# Fitting an antibody to a bacterial plasmid stabilization protein

A protein surface that mixes oily side chains with charged ones poses a problem for any binder. Covering the nonpolar groups releases water favorably, but covering a charge is costly unless something replaces the water it loses. The target here, a bacterial plasmid stabilization system protein, offered such a surface across neighboring helices and strands.

Target sequence: MPHLKLVWTPSALLGVQRAYRFLAAKDRAAAQAAVGTIRKYAALLEKFPNAGRPADDLDPEHRELLIPFGASGYVLIYEVHAEIILVLAVRHQKEAGY

The binder was an antibody Fv, made of heavy and light variable domains.

Starting sequence: VH: EVQLVESGGGLVQPGGSLRLSCAASGFTLSHYNTHWVRQAPGKGLEWVASIWAYDGSTSYADSVKGRFTISADTSKNTAYLQMNSLRAEDTAVYYCARAFTTLIDGDPLTAAYYFDYWGQGTLVTVSS VL: DIQMTQSPSSLSASVGDRVTITCRASQSIYSSLAWYQQKPGKAPKLLIYSASTLQSGVPSRFSGSRSGTDFTLTISSLQPEDFATYYCQQSYSSPFTFGQGTKVEIK

The two are predicted to dock like this:
């Protein structure tokens, strides 16, 4: 049973919603593609929980997954637990300083 | 180990007040939504209220709006339900539940909530 | 508000029977439906989320399906520990309403 359940915290959902709204004001198709890309990359964590790297935020349990999109991308902050992948945040790479 | 423990139930007269507590352990309260669900004796489940402890945003069932207040103290990892102006129909076992969330395929602005851990419940009886 | 119409309200079955419980949403909820099991004096237990995904630790005899706004919980071979009350709940839009429940009893 190698697949862990992917769980989105309220703060991570706000991040996805912000990413969608930012793009949807100009291009709804691009907004849908961004959310789809975030979901696709996050889903890799169910099989490959260590696909990200340790996050540089002083919490030893935090990991980050870089998600390319267009000329930049997103950063997904998460934790690995026994039965779940807990997604803590989603930020645009320029917003997060990447 | 994830646990939720309710407390504060009891017997109260109509018009009275009670505060229920939901002490969480084994997880960070602000990473999840916390919900209260009640069950009147011999009846089904009724959703009551929810809170995003992260930003304090709340939602209530119409039957309790203006009378009940859900809150959270993230420093104590505890959620609360303040119940005022209690009525006989508020008599129920009150459960707190942790909700994990998923993205909804086809609606990126809405999340689905599923209650994977529940407390044991605390009985509130509103009777003269 | 989204109404959840659950049927039947009760049923009697024998160990080994195939049991089917249905829930209909009053509007589209996509796959945002959960099934809970509750035994007397106990808190509800999550069986299925997102209409068809089995919760960790739940036996594979439980399954869920969706056709439009119609949702089905199936127990392929009823066991003695499955005699309980079952609830569906929509998890799409507040207020997060439950079905009325289905009590599964020993025949």
């Amino acid at each position: 049973m190698p697949h862990l359940k992917l769980v989105w915290t309220p703060s991570a959902l706000l991040g996805v919603q912000r990413a969608y709204r930012f793009l949807a004001a100009k291009d709804r198709a691009a907004a849908q593609a961004a959310v789809g890309t975030i979901r696709k990359y996050a889903a890799l964590l169910e099989k490959f929980p260590n696909a990200g790297r340790p996050a540089d935020d002083l919490d030893p349990e935090h990991r980050e997954l870089l998600i390319p999109f267009g000329a930049s991308g997103y950063v997904l902050i998460y934790e690995v637990h026994a039965e779940i992948i807990l997604v803590l945040a989603v930020r645009h790479q320029k917003e997060a300083g990447y | 180990e994830v646990q939720l423990v309710e407390s504060g139930g009891g017997l109260v007269q109509p018009g009275g007040s009670l505060r229920l507590s939901c002490a969480a352990s084994g997880f960070t309260l602000s990473h999840y939504n916390t919900h209260w669900v009640r069950q009147a004796p011999g009846k089904g489940l009724e959703w009551v209220a929810s809170i995003w402890a992260y930003d304090g945003s709340t939602s209530y069932a119409d039957s309790v709006k203006g009378r009940f207040t859900i809150s959270a103290d993230t420093s104590k990892n505890t959620a609360y339900l303040q119940m005022n102006s209690l009525r006989a129909e508020d008599t129920a076992v009150y459960y707190c539940a942790r909700a994990f969330t998923t993205l909804i395929d086809g609606d990126p602005l809405t999340a689905a909530y599923y209650f994977d851990y529940w407390g044991q419940g605390t009985l509130v009886t509103v009777s003269s | 508000d989204i109404q959840m119409t659950q049927s039947p309200s009760s049923l009697s079955a024998s160990v080994g029977d195939r049991v089917t419980i249905t829930c209909r949403a009053s509007q589209s909820i996509y796959s945002s439906l959960a099934w809970y099991q509750q035994k007397p004096g106990k808190a509800p237990k999550l069986l299925i989320y997102s209409a068809s995904t089995l919760q960790s630790g739940v036996p594979s005899r439980f399954s869920g399906s969706r056709s439009g706004t119609d949702f089905t919980l199936t127990i392929s071979s009823l066991q003695p520990e499955d005699f309980a009350t079952y609830y569906c709940q929509q998890s799409y839009s507040s207020p997060f309403t439950f079905g009325q429940g289905t009590k599964v009893e020993i025949k």

All structures and binding outcomes here were computed, and none was tested experimentally. Each variant was compared with the parent sequence, meaning the best design up to that point. Numbering runs sequentially along each chain rather than following an antibody scheme. Antibody residues are labeled heavy or light, and unlabeled residues belong to the target.

## 1. Heavy W52F + heavy L109M + light Y49D + light S56R

These mutations shrank an aromatic in CDR-H2, made a CDR-H3 side chain more flexible, and added charges to the light framework and CDR-L2. The starting design could not be placed reliably on the target, so the original residues had no assignable contacts.

Predicted affinity was lower, and the starting sequence remained the parent. The variant also lacked a dependable binding mode, leaving no structural explanation.

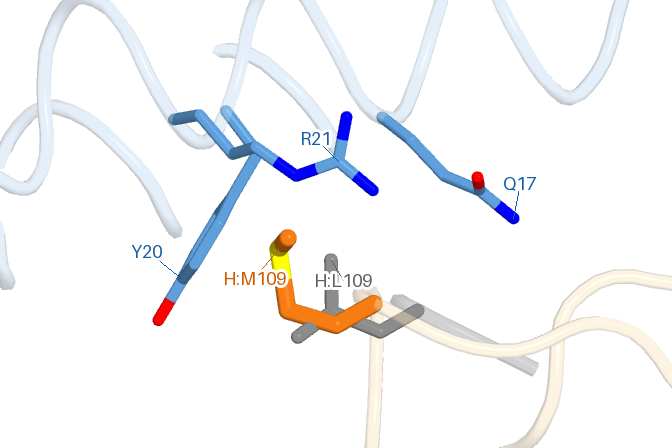
Heavy L109M is shown with target Q17, Y20 and R21, with the old side chain in gray, the new one in orange and target residues in blue. The close-ups each come from a single predicted structure, whose polar contacts are dashed; a bond that most other predictions lack is treated as absent in the text.

## 2. Heavy N33G

This mutation removed a polar side chain from CDR-H1. With the parent's placement still uncertain, the partners of heavy N33 were unknown.

The variant outperformed in silico and became the parent sequence, now with a definable interface. Heavy G33 itself made no consistent contact with the target. The benefit was therefore probably indirect: glycine may have relieved crowding or allowed a backbone shape that positioned its neighbors better.

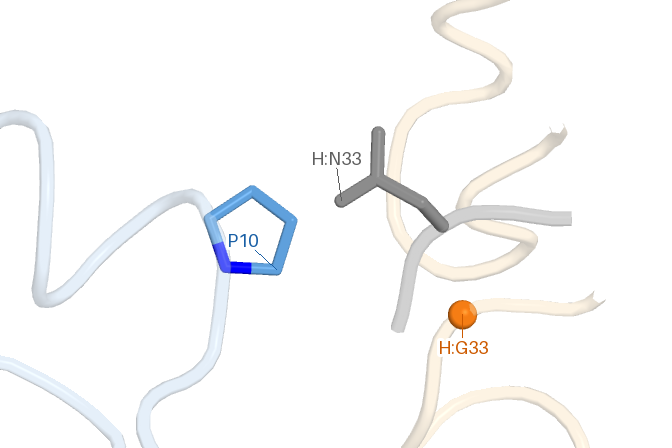
Heavy N33G is shown with target P10.

## 3. Heavy L109I

Heavy L109, in CDR-H3, lay against Q17, Y20 and R21 and formed a backbone hydrogen bond to Q17. Isoleucine has the same size but branches closer to the main chain.

The predicted effect was neutral, and leucine stayed. Heavy I109 kept the hydrogen bond but gave up the side-chain packing, which suggested that this packing was dispensable when the backbone stayed in place.

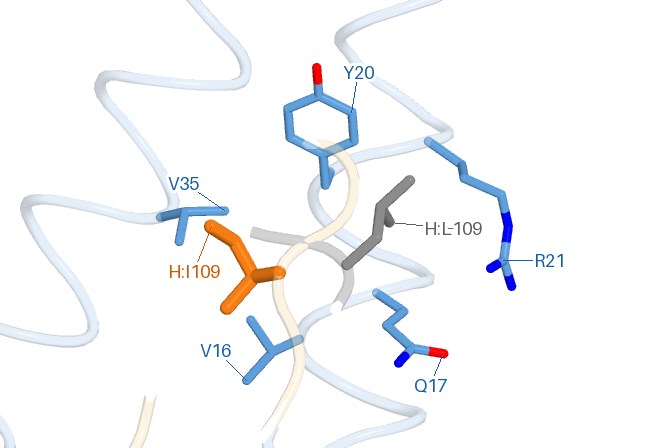
Heavy L109I is shown with target V16, Q17, Y20, R21 and V35.

## 4. Heavy D55N + heavy T101S + heavy D105L + heavy Y113W

In the parent, heavy D55 of CDR-H2 rested on P10. Within CDR-H3, heavy T101 packed against L13, heavy D105 formed a salt bridge with R39, and heavy Y113 only grazed L13.

This combination underperformed in silico and was discarded. The antibody no longer settled into a reliable position. Replacing the acidic partner of R39 with leucine was one plausible cause, as was trimming a methyl group beside L13, but the mutations could not be judged separately.

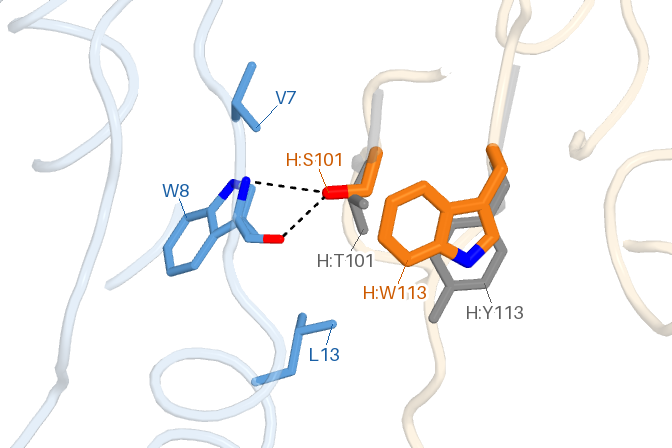
Heavy T101S and heavy Y113W are shown with target V7, W8 and L13.

## 5. Heavy Y32F

Heavy Y32, in CDR-H1, leaned against the strand residue I84. The mutation kept its ring and removed its hydroxyl.

Predicted affinity rose, and the mutation was carried forward. Heavy F32 now packed against V7, another strand residue. Neither valine nor isoleucine has a side chain that can hydrogen bond, so a wholly nonpolar ring probably fitted this patch without the cost of drawing a hydroxyl out of water.

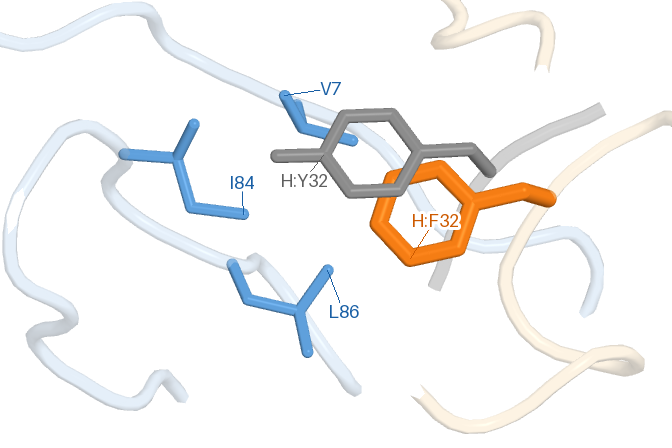
Heavy Y32F is shown with target V7, I84 and L86.

## 6. Heavy T101F + heavy L103P + heavy I104L + heavy G106P

All four mutations fell in CDR-H3. Heavy T101 made a backbone-to-backbone hydrogen bond with W8 and touched L13, while heavy L103 nestled against W8, L13 and R39. The backbone of heavy I104 bonded to R39, and heavy G106 had no persistent partner.

Predicted affinity was essentially unchanged, so the parent was kept. Heavy F101 preserved the W8 bond and packed against P10. Heavy P103 still covered W8 and L13, and both it and heavy L104 made backbone hydrogen bonds to R39. Heavy P106 stayed clear of the target, while heavy Y117 lost its hydrogen bond to E83. The loop apparently tolerated this set of nonpolar replacements, although gains and losses may have canceled.

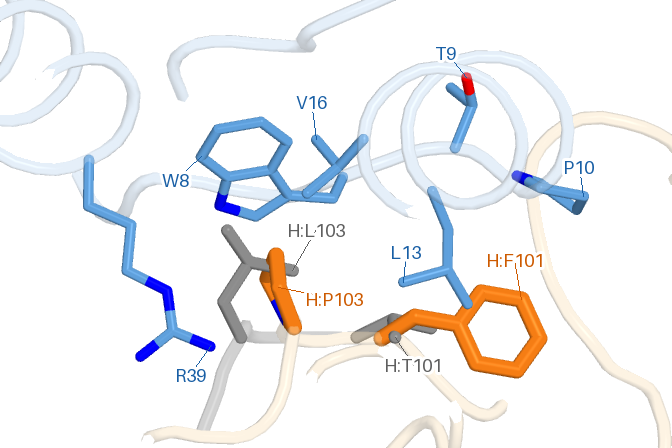
Heavy L103P and heavy T101F are shown with target W8, T9, P10, L13, V16 and R39.

## 7. Heavy F100L + heavy D105N + light Y49W + light S56G

Heavy F100, in CDR-H3, covered K5 and V7, and light Y49 also lay against K5. Heavy D105 paired with the charge of R39, whereas light S56 had no regular contact.

The predicted effect was negative, and none of these mutations was retained. Heavy L100 reached K5 but not V7, heavy N105 reduced the salt bridge to a hydrogen bond, and neither light W49 nor light G56 engaged the target. The antibody also moved, separating heavy H31 from T9 and breaking the hydrogen bonds from heavy Y117 to E83 and light Q55 to K5. A looser grip around K5 and R39 may explain the decline, though no single mutation could be blamed.

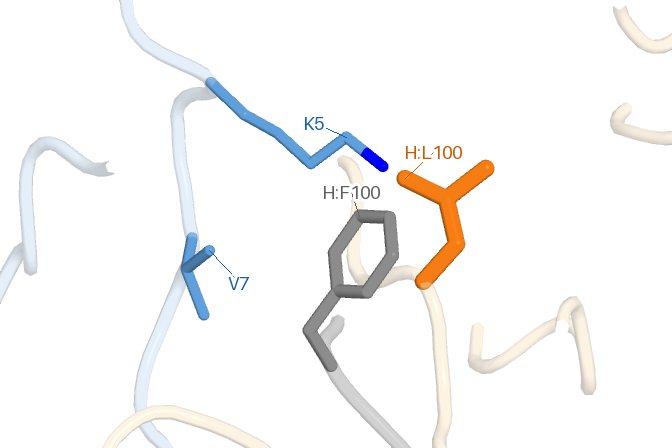
Heavy F100L is shown with target K5 and V7.

## 8. Heavy L109H

This variant put a polar ring in place of the leucine that contacted Q17, Y20 and R21.

It underperformed the parent in silico and was dropped. Heavy H109 kept the backbone bond to Q17 and the packing against Y20, but the binding orientation changed. Heavy H31 moved from T9 to H81, heavy Y54 moved from P10 to L88, and heavy D55 picked up P10. Heavy T101 lost its backbone bond with W8. Since isoleucine had shed local packing at no apparent cost, this wider rearrangement was the likelier cause.

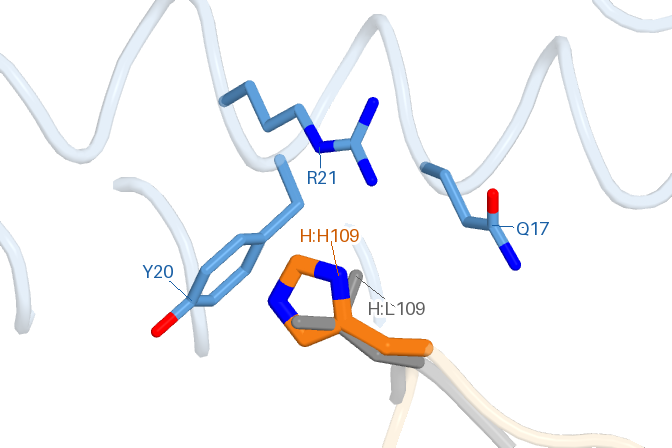
Heavy L109H is shown with target Q17, Y20 and R21.

## 9. Heavy W52N

Heavy W52, in CDR-H2, packed against the helical residue P10. Asparagine is much smaller and more polar.

The predicted effect was positive, making this the new parent sequence. Heavy N52 still touched P10, while the hydrogen bond between heavy Y117 and E83 disappeared. These contacts did not explain the gain. Possibly tryptophan had been bulkier than the space around P10 comfortably allowed.

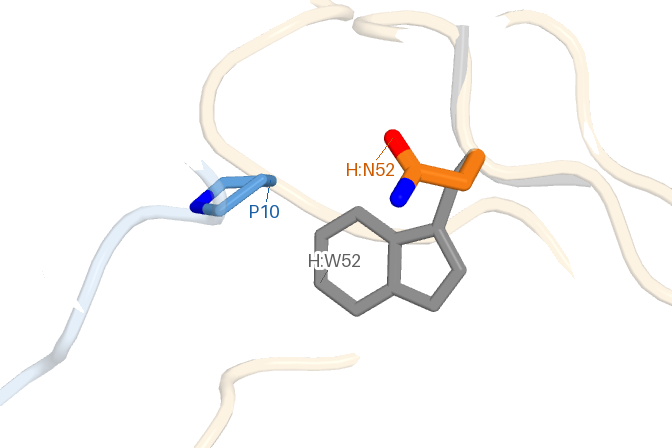
Heavy W52N is shown with target P10.

## 10. Heavy L103S

In the current parent, heavy L103 packed against W8, V16 and R39, with a backbone hydrogen bond to R39. Serine offered a short polar side chain instead.

Predicted affinity was far lower, and leucine was retained. No reliable bound arrangement remained. This position probably served as a hydrophobic anchor: proline had still covered W8 in variant 6, whereas serine had little nonpolar surface to offer.

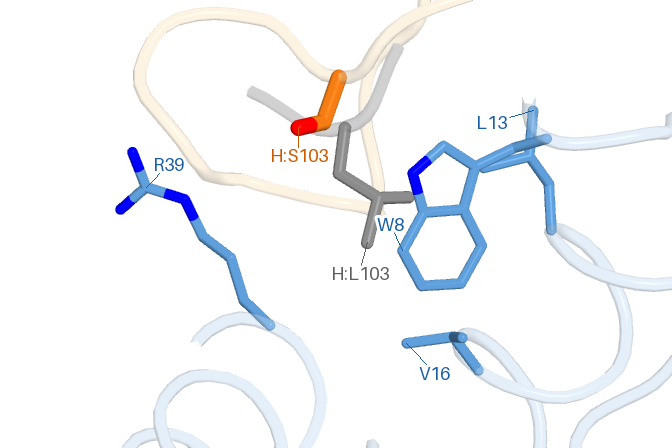
Heavy L103S is shown with target W8, L13, V16 and R39.

## 11. Heavy T101F

This mutation from variant 6 was now tried alone. In the current parent, heavy T101 held the target only through its backbone bond with W8.

The variant outperformed its parent in silico and replaced it. Heavy F101 kept that bond and laid its ring against W8, P10 and L13, probably adding buried nonpolar surface without disturbing the main-chain pairing. In variant 6, the accompanying mutations or the different parent may have hidden this benefit.

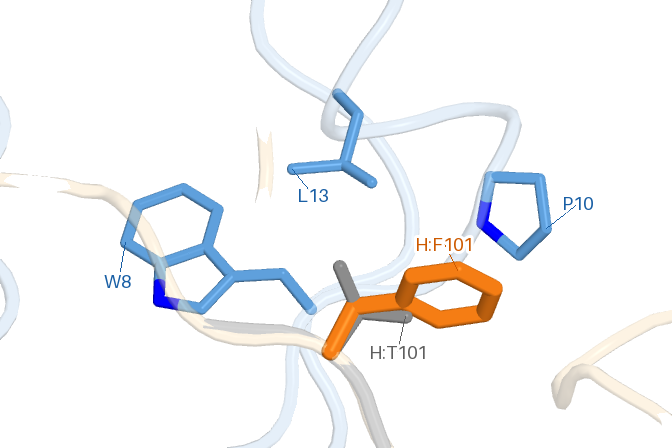
Heavy T101F is shown with target W8, P10 and L13.

## 12. Heavy L109K

Heavy L109 still packed against Q17, Y20 and R21 and made its backbone bond to Q17. Lysine introduced a flexible, positively charged side chain.

Predicted affinity fell, leaving the parent unchanged. Heavy K109 touched only Y20, and the Q17 bond was gone. Losing that bond and placing a positive charge near R21 may both have contributed.

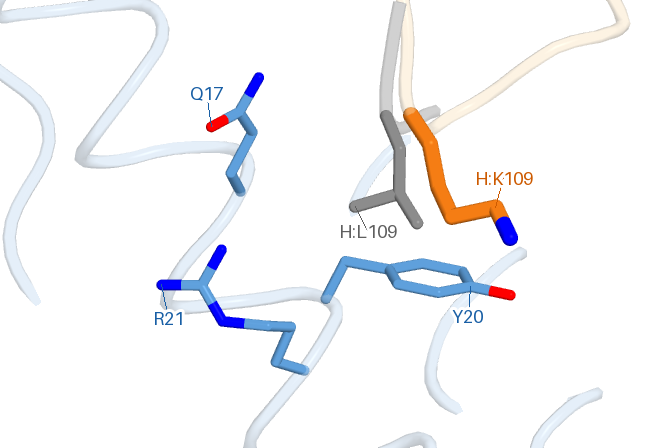
Heavy L109K is shown with target Q17, Y20 and R21.

## 13. Heavy L109K + heavy T110R + light T53Y + light F96L

The same lysine was now joined by mutations in CDR-H3, CDR-L2 and CDR-L3. Of the four original residues, only heavy L109 consistently touched the target, at Q17, Y20 and R21.

The predicted effect was positive, and all four mutations entered the parent sequence. Heavy K109 again contacted only Y20, light Y53 just brushed E46, and heavy R110 and light L96 made no lasting contact. Because lysine alone had underperformed on the same parent, the gain depended on one or more of its companions. The contacts did not reveal which, although altered support for CDR-H3 was a possibility.

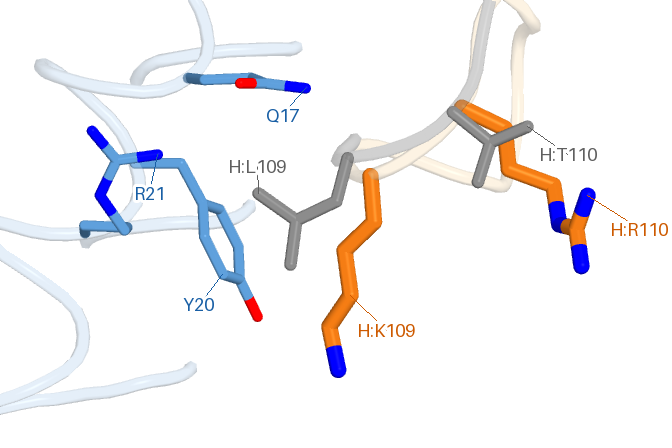
Heavy L109K and heavy T110R are shown with target Q17, Y20 and R21.

## 14. Heavy F100Y

This mutation added a hydroxyl to the ring that covered K5 and V7.

Predicted affinity was much lower, so phenylalanine stayed. Heavy Y100 touched the same residues, and contacts alone could not account for the drop. The hydroxyl may have been crowded or buried without a partner, echoing the preference for phenylalanine at heavy position 32, also beside V7.

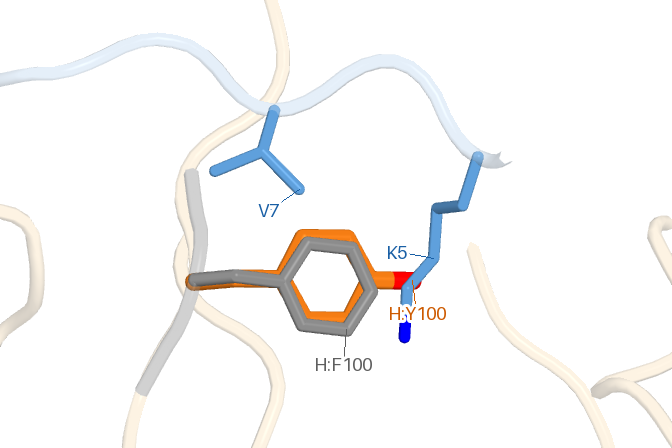
Heavy F100Y is shown with target K5 and V7.

## 15. Heavy I104W

Heavy I104, in CDR-H3, made only marginal contact with R39 in this parent. Tryptophan added considerable bulk.

The variant underperformed by a wide margin in silico and was rejected. Heavy W104 found no stable partner on the target. Losing so faint a contact hardly explained the result. As leucine had been tolerated in variant 6, the large ring may instead have disturbed the loop between heavy L103 and heavy D105.

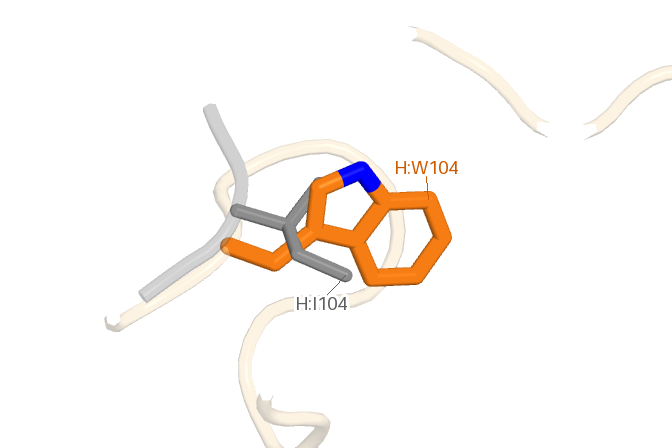
Heavy I104W is shown with no target residue close enough to be drawn.

## The resulting design

Variant 13 was the best overall. It carried heavy Y32F + N33G + W52N + T101F + L109K + T110R and light T53Y + F96L. It far outperformed the starting design in silico, and its interface was predicted with confidence.

Final sequence: VH: EVQLVESGGGLVQPGGSLRLSCAASGFTLSHFGTHWVRQAPGKGLEWVASINAYDGSTSYADSVKGRFTISADTSKNTAYLQMNSLRAEDTAVYYCARAFFTLIDGDPKRAAYYFDYWGQGTLVTVSS VL: DIQMTQSPSSLSASVGDRVTITCRASQSIYSSLAWYQQKPGKAPKLLIYSASYLQSGVPSRFSGSRSGTDFTLTISSLQPEDFATYYCQQSYSSPLTFGQGTKVEIK

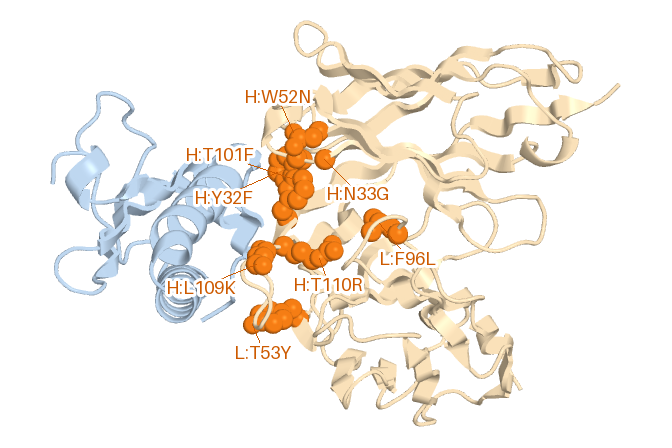
The whole final complex is shown with the target in pale blue, the antibody in pale orange and side chains that differ from the start as orange spheres.

## What this target wants from a binder

The predictions favored a nonpolar core built mainly from CDR-H3. Heavy position 101 suited an aromatic ring against W8, P10 and L13, with its backbone bonded to W8. Heavy 103 needed a nonpolar side chain against W8 and R39, and phenylalanine was preferred to tyrosine at heavy 32 and 100, beside V7. Glycine at heavy 33 and asparagine at heavy 52 did better than the larger originals. Heavy H31, Y54, P108, K109 and A111 extended the modeled packing over nearby strand and helix surfaces.

The modeled interface also gave the target's charges partners. Heavy D105 paired with R39, and heavy Y117 again bonded to E83. K5 made a salt bridge with heavy D116, hydrogen bonded to light Q55 and packed against light Y49, though the like charge of heavy R98 lay close by. None of these pairings was tested by a single mutation.

The predictions argued against serine at heavy 103, tyrosine at heavy 100, tryptophan at heavy 104, and histidine or lysine introduced alone at heavy 109. They favored keeping the W8 backbone bond and covering the surrounding hydrophobic surface with closely fitted, nonpolar side chains.